# A two-helix minibinder on the strands of a Methanosarcina surface protein

A tryptophan, flanked along its strand by a nearby tyrosine, is the most distinctive residue of the site studied here. The target is a cell surface protein from Methanosarcina, possibly a single domain of it, and the binder is an 88-residue minibinder. No experimental measurements are used: all structures and binding effects are computational predictions.

Target sequence: MGDSDTRNRKYPFGDNGTEIEASGTVTKPENGFVNVDGAEYFWLTGSYTGNSSSVTINVLGYADENDNGDVIRTMTLGTGATSGKMIVEGGLPFVKIEGFNGDTVNPATLKVVLNIVR

Starting binder: LQELLAQLIQLQDQINQQYERLVRLHRELRRAERRYRRAGLGNRRARRRYLRVRRRNRRRRRPIRAQIRQLLAQFDAIFARWFALLQQ

Structure prediction before any mutation:
């Protein structure tokens, strides 16, 4: 999570992003969840730097803290669009964000901002 | 591979546009709720106005949600193909 986190704005990959190695996957937060309970929507902005050809962002939704989680939304960034946004309907109280670097050679530094609309 | 990725990016933009319409409808409903609450929950005229807005809002959301389901199905199908190629 990021130092700039507020109740309604979260930085699960940190204020300046997190490096994802070639072909790697990073899921944040490592411990706990982003609490989106009571949200009508949340707005995800993702961007990456580096020479990766693609980065996939999955939103994992959890019904409770003991849930295994499921991918509820996916966005893919890459050539032509290294930043993007995704609006996700509320309904589940907890999420994690997964970043997958689809480039077999080049790392990517992924930054994610969640804006929660209650 | 690049063609499928471009399609995914385009579909994501289309999905966002539809969700933005839902967000605008949500804000409209919240404004109507605030107007009703300020008028007083026992105010019958204010209640009728609020119920009309709520009914219209529900009716307008239905086709937007249907379009989102179609776009998400298209996205998921293309993503599965793109991801399978990526894993080769």
């Amino acid at each position: 999570m990021g130092d700039s986190d507020t109740r309604n704005r979260k930085y699960p990959f940190g204020d300046n992003g997190t490096e994802i190695e070639a072909s790697g996957t990073v899921t944040k937060p490592e411990n706990g969840f982003v609490n989106v309970d009571g949200a009508e929507y949340f707005w995800l902005t993702g961007s990456y730097t580096g020479n990766s050809s693609s980065v996939t962002i999955n939103v994992l939704g959890y019904a409770d803290e003991n849930d295994n989680g499921d991918v509820i939304r996916t966005m893919t960034l890459g050539t032509g669009a290294t930043s993007g946004k995704m609006i996700v309907e509320g309904g589940l109280p907890f999420v994690k964000i997964e970043g997958f670097n689809g480039d077999t050679v080049n790392p990517a530094t992924l930054k994610v901002v969640l804006n929660i609309v209650r | 591979l690049q063609e499928l990725l471009a399609q995914l990016i385009q579909l994501q933009d289309q999905i966002n546009q539809q969700y933005e319409r839902l967000v605008r409808l949500h804000r409209e409903l919240r404004r109507a709720e605030r107007r009703y609450r300020r008028a007083g929950l026992g105010n019958r005229r204010a209640r009728r106005r609020y119920l009309r807005v709520r009914r219209r809002n529900r009716r307008r959301r239905r086709p937007i949600r249907a379009q989102i389901r179609q776009l998400l199905a298209q996205f998921d199908a293309i993503f599965a193909r793109w991801f399978a190629l990526l894993q080769q």

The binder lays two helices across a site made mostly of strands. Helix 1 runs from the target's G78 and A81, past M75, K85 and I87, to Y41, the neighbor of the tryptophan W43. Helix 2 reaches the target's E89, R73, T74 and F100. Each variant carries mutations in the binder and is compared with the reference, the best design so far, which is initially the starting binder.

## Contacts around the target's Y41, M75 and F100

The first variant combines L to A at position 22 with R to K at position 54, and it scores far below the reference. The binder's L22 grazes the target's Y41 and E89, while R54 has no steady partner. The variant cannot be placed with confidence, and such slight contacts do not explain so large a loss.

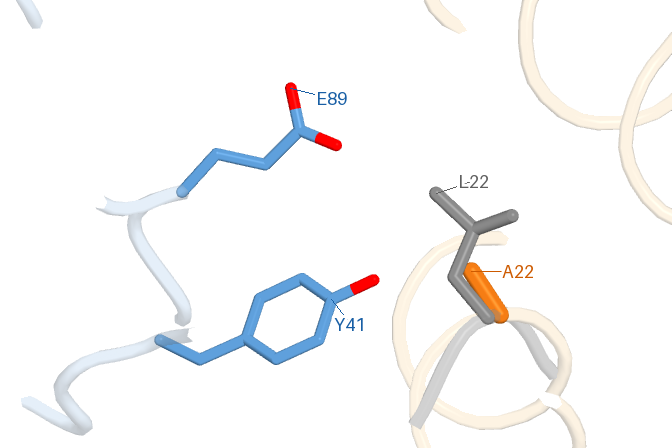
L to A at position 22, overlaid on the reference pose near Y41 and E89, with the old side chain gray, the new one orange and target residues blue. These views use one predicted model apiece and draw its polar contacts as dashes; the text follows the consensus of the predictions, so the two can differ.

With L to V at position 72 and F to L at position 83, both in helix 2, the design scores below the reference. L72 rests on the target's R73, which valine no longer holds. F83 packs against the target's F100, which leucine only brushes. Both replacements are smaller, so lost packing is a plausible cause.

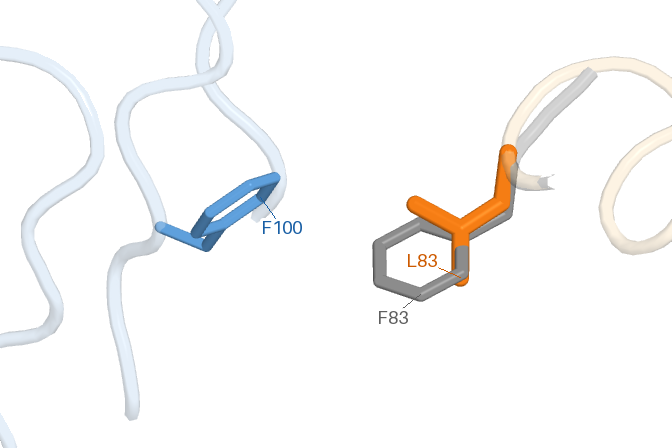
F to L at position 83, beside the target's F100.

Pairing Q to M at position 12 with L to F at position 22 scores far below the reference, with no reliable pose. Q12 lies against the target's M75, and methionine gives up its polar amide. Phenylalanine adds bulk near the target's Y41. Either could be responsible.

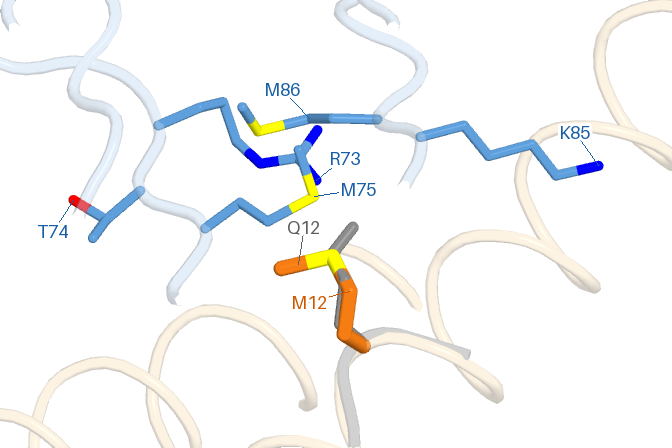
Q to M at position 12, overlaid on the reference pose near the target's R73, M75 and K85.

Near the end of helix 2, L to M at position 86 and Q to E at position 87 give a variant that scores far below the reference. L86 covers the target's G102, and Q87 skims F100. A more flexible side chain or a charge beside that ring may fit poorly, but the pose is too uncertain to tell.

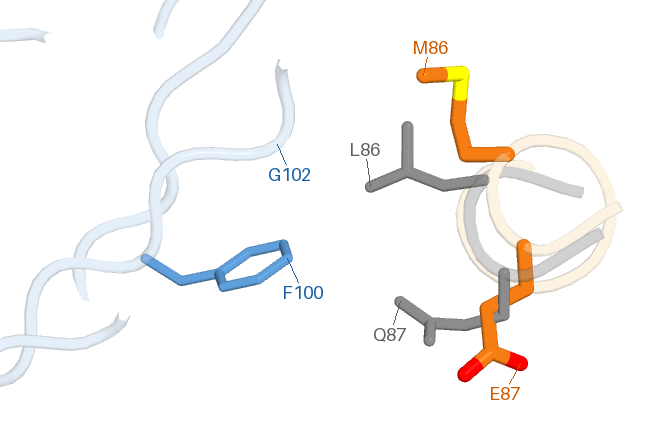
L to M at position 86 and Q to E at position 87, overlaid on the reference pose near the target's F100 and G102.

## The target's K85, E89 and threonine-rich strands

E to R at position 20, together with L to R at position 22, scores far below the reference. The binder's E20 forms a salt bridge with the target's K85, so arginine here would replace attraction with repulsion. The second arginine puts a charge where leucine was. No dependable pose remains to test either explanation.

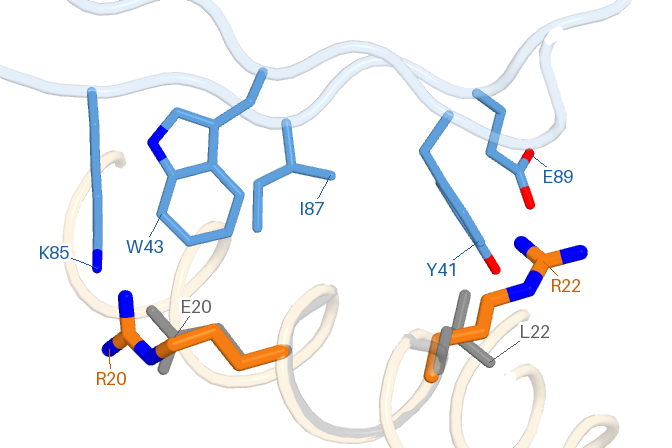
E to R at position 20 and L to R at position 22, overlaid on the reference pose near the target's Y41, K85 and E89.

The variant with I to T at position 15 and R to Y at position 65 scores far below the reference and has no settled placement. I15 lightly touches the target's R73, and R65 forms a salt bridge with E89. The mutations remove both a little hydrophobic surface and a positive charge.

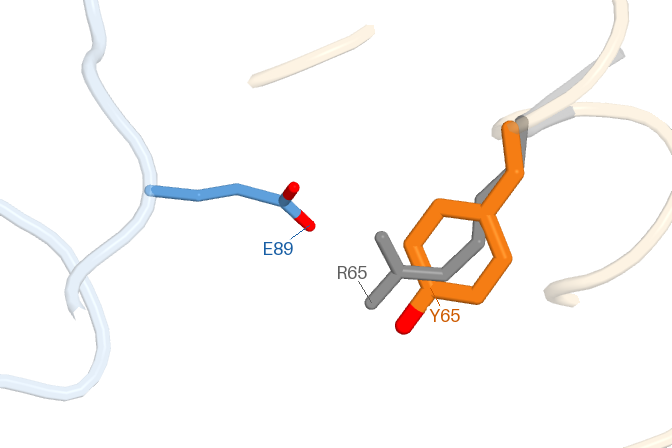
R to Y at position 65, overlaid on the reference pose near the target's E89.

Introducing L to E at position 5 and L to A at position 72 leaves the design scoring far below the reference. L5 packs on the target's T76 and G78, and L72 on R73. The new pose is unreliable, perhaps because a charged group and a lone methyl replace leucine poorly on these surfaces.

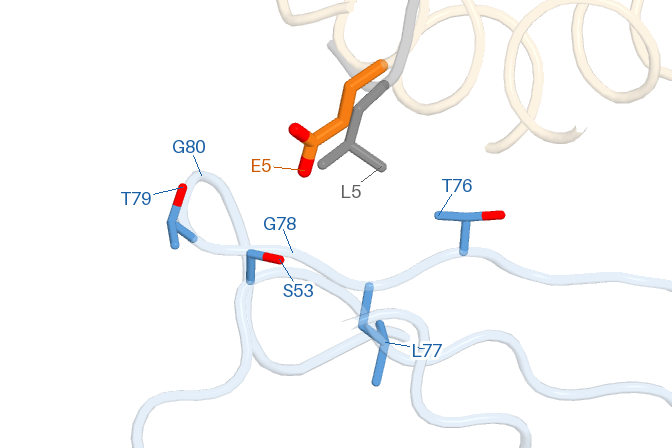
L to E at position 5, near the target's T76, L77 and G78.

Q to M at position 12 returns with F to I at position 79, and the pair scores far below the reference. Besides altering the contact with the target's M75, it removes a ring that lies across T56 and T74. Isoleucine probably covers those threonines less well, though no trustworthy pose shows this.

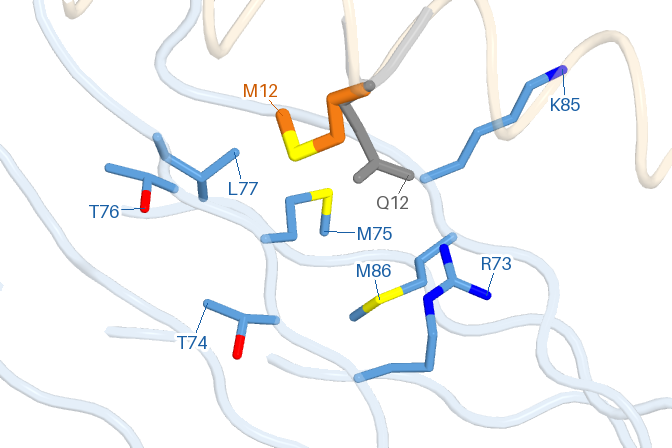
Q to M at position 12, overlaid on the reference pose near the target's T74, M75 and K85.

A design bearing E to Y at position 20 and R to Q at position 65 scores far below the reference. Neutral residues replace the partners of the target's K85 and E89, and the binder's placement becomes uncertain. The two losses cannot be weighed separately.

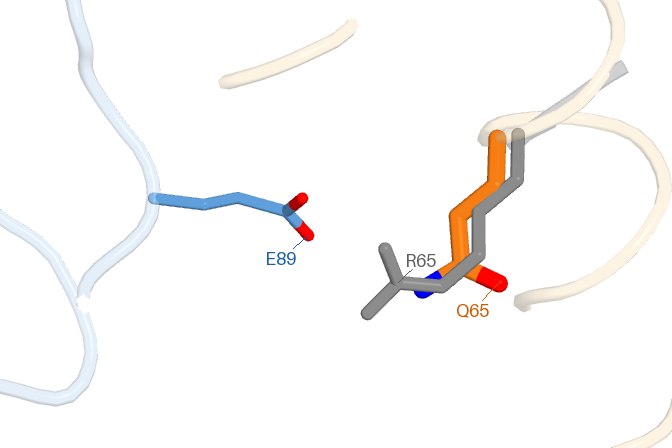
R to Q at position 65, overlaid on the reference pose near the target's E89.

Combining E to Q at position 20 with L to Q at position 86 scores far below the reference, again without a credible pose. Glutamine keeps the shape of E20 but not its charge, and makes the residue over the target's G102 polar. Every substitution of E20 loses, suggesting that its pairing with K85 matters, although each comes with another mutation.

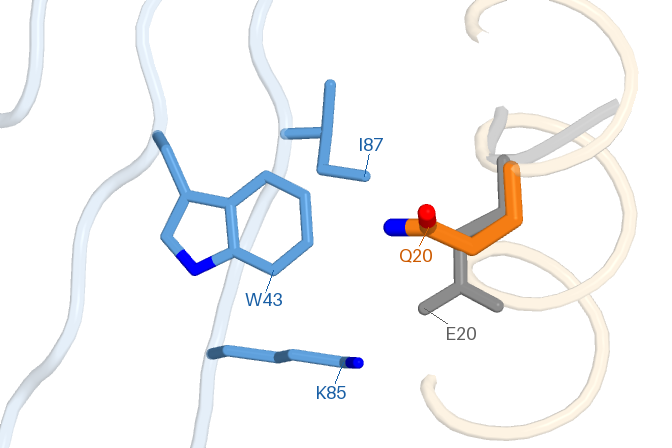
E to Q at position 20, overlaid on the reference pose near the target's W43, K85 and I87.

## Around the target's R73 and the far turns of helix 2

Q to N at position 12, with R to A at position 58, scores above the reference. Asparagine keeps the packing on the target's M75 and adds hydrogen bonds to R73 and the backbone of K85. The shorter side chain seems to put its amide where both can reach it, and methionine could not bond in this way. Elsewhere, the binder's I15 settles against R73, while R30 loses its hydrogen bond to the backbone of the target's R118. Position 58 has no steady contact before or after, so N12 is the likelier cause, though it is not isolated. This variant becomes the reference.

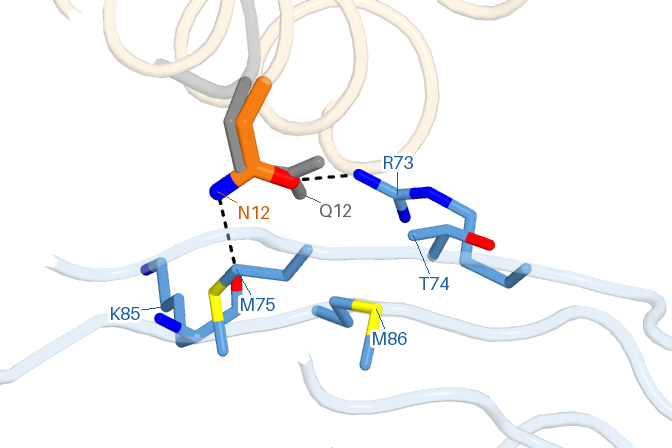
Q to N at position 12, among the target's R73, M75 and K85.

V to I at position 53 and Q to A at position 70 together score about level with the reference. Neither helix 2 position holds the target, before or after. A hydrogen bond appears between the binder's N16 and the target's R73 without clear benefit, and the mutations are not kept.

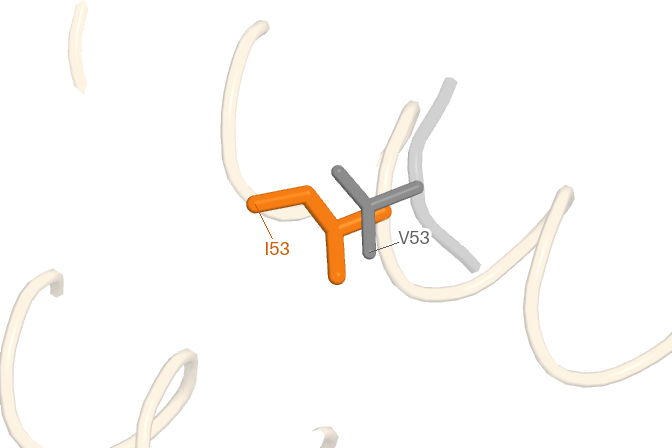
V to I at position 53, with no target residue close enough to be drawn.

## The target's E40, Y41 and E89, and the strand from R73 to G78

With L to M at position 8 and H to E at position 26, the variant scores far below the reference and cannot be positioned reliably. L8 only grazes the target's T76, but H26 lies against E40. Glutamate would bring like charges together there, a reasonable suspect.

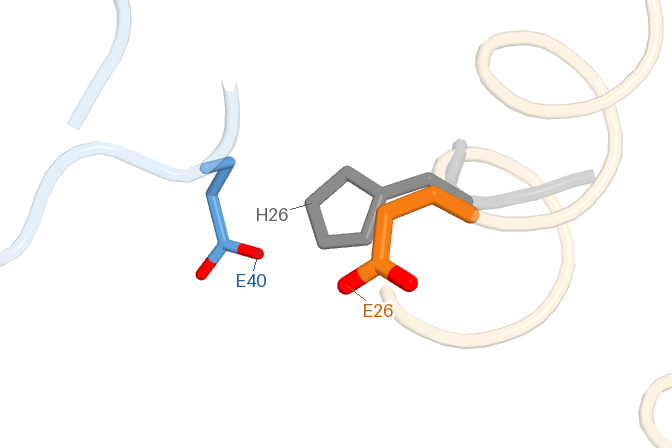
H to E at position 26, overlaid on the reference pose near the target's E40.

The pairing of L to G at position 22 and R to Q at position 65 scores far below the reference, and its pose is doubtful. Both original residues meet the target's E89, L22 faintly and R65 through the salt bridge. Glutamine removes the charge, while glycine tends to destabilize a helix.

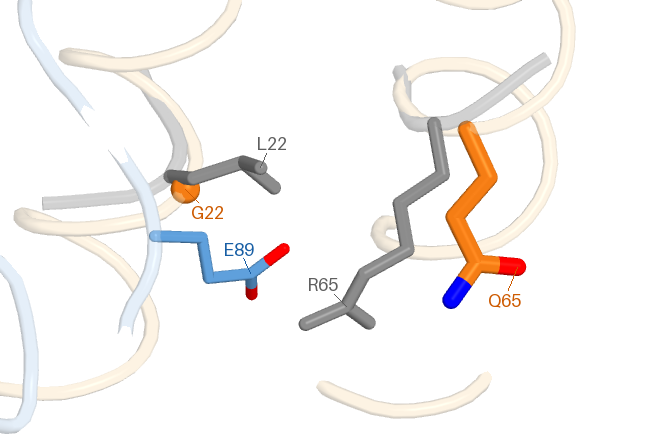
L to G at position 22 and R to Q at position 65, overlaid on the reference pose near the target's E89.

Changing R to K at position 61 and R to K at position 65 yields a design that scores above the reference. The salt bridge to the target's E89 disappears, and neither lysine makes a steady contact. Helix 1, however, gains packing: Y19 and H26 on the target's Y41, and V23 on W43. The binder may be settling differently against these rings. The bridge is thus dispensable here, although lysine, unlike tyrosine or glutamine, preserves a positive charge. Both lysines join the reference.

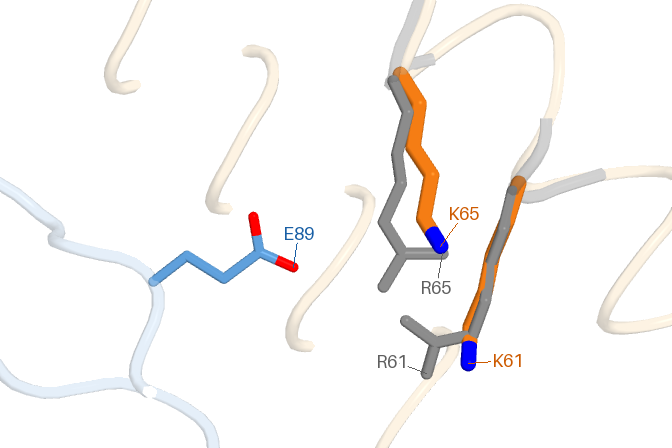
R to K at positions 61 and 65, with the target's E89.

L to A at position 22, now with L to K at position 72, scores far below the reference. L22 packs on the target's Y41 in this reference, and alanine loses that contact. K72 brushes the target's I72 and R73, where its positive charge may be unwelcome.

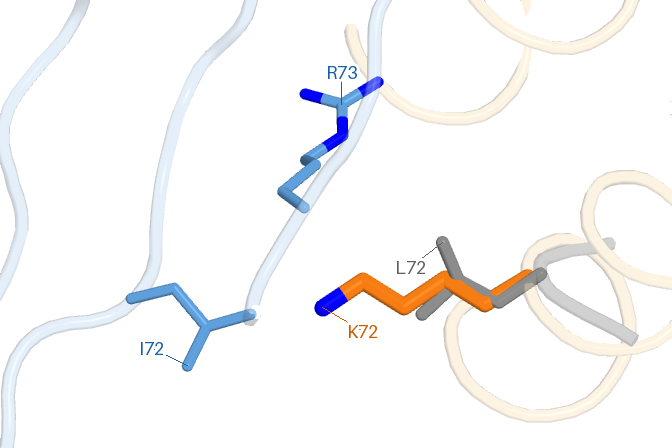
L to K at position 72, near the target's I72 and R73.

When L to A at position 22 accompanies Y to W at position 36, the design scores below the reference. A22 just reaches the target's Y41, and position 36 remains away from the interface. Thinner coverage of the tyrosine is the likelier explanation.

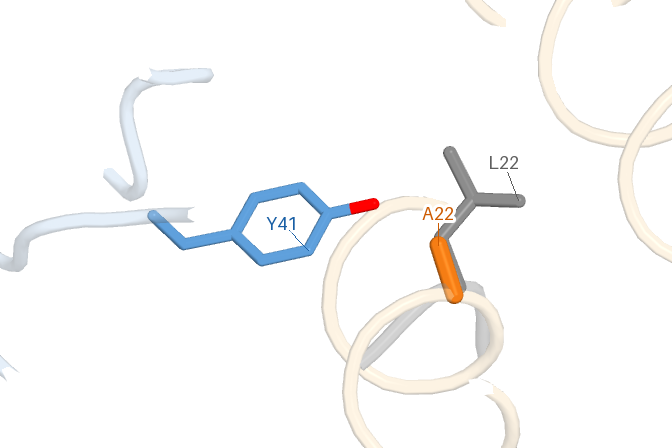
L to A at position 22, beside the target's Y41.

R to K at position 21 plus L to A at position 22 scores below the reference. Position 21 has no steady partner, and here alanine still packs on the target's Y41, so the contacts alone do not explain the loss. Leucine may bury more surface or support the helices better.

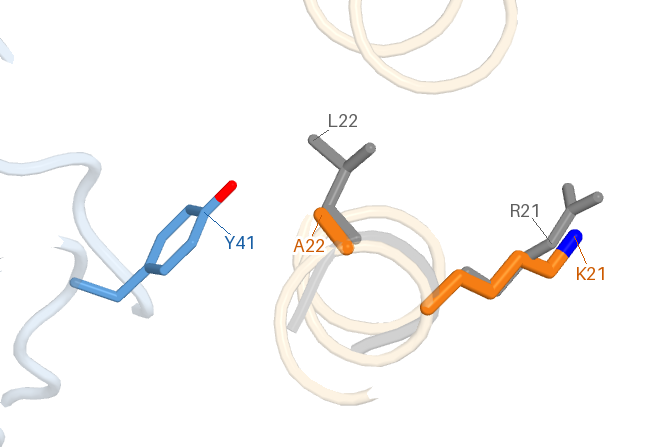
R to K at position 21 and L to A at position 22, near the target's Y41.

L to S at position 5 and I to D at position 15 produce a variant that scores far below the reference, with no secure pose. Serine removes hydrophobic cover from the target's T76 and G78. Aspartate replaces a light contact with R73, and although it could pair with arginine, it favors helices poorly.

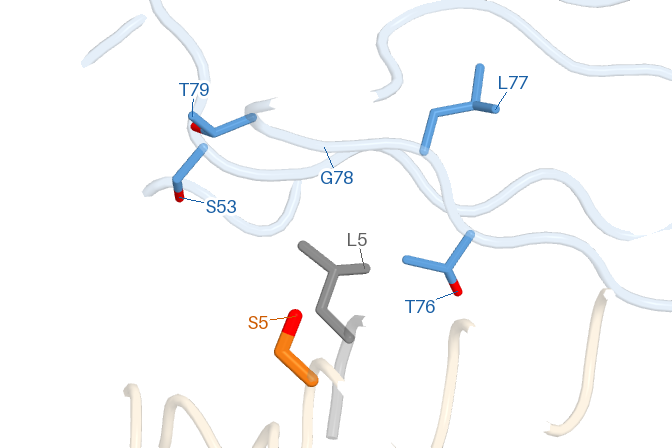
L to S at position 5, near the target's T76, L77 and G78.

## The interface as a whole

The best design carries Q to N at position 12, R to A at position 58, and R to K at positions 61 and 65. It scores far above the starting binder, and its interface is predicted with confidence.

Final binder: LQELLAQLIQLNDQINQQYERLVRLHRELRRAERRYRRAGLGNRRARRRYLRVRRRNARRKRPIKAQIRQLLAQFDAIFARWFALLQQ

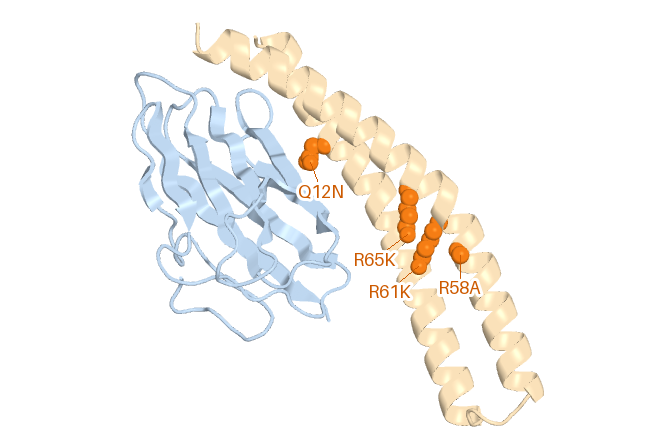
The final complex, with the target pale blue, the binder pale orange and side chains that differ from the start as orange spheres.

Because mutations come in pairs, the preferences at single positions are inferences. In helix 1, the predictions favor hydrophobic L5 and I9 over the target's T76, G78 and A81. The middle of the helix suits polar groups: N12 bonds to R73 and the K85 backbone, N16 to the backbone of K85 and I87, and acidic E20 pairs with K85. Farther along, Y19, L22, V23 and H26 supply rings and hydrophobic bulk around the target's Y41 and W43.

In helix 2, the predictions favor large hydrophobic side chains: F75, F79 and W82 across the target's serine and threonine surface, and F83 and L86 at F100 and G102. Lysine serves at position 65 without a salt bridge. They disfavor replacing the leucines at positions 5, 22, 72 and 86, removing the negative charge at position 20 or the positive one at 65, placing an acid against the target's E40, and shrinking the aromatic side chains of helix 2.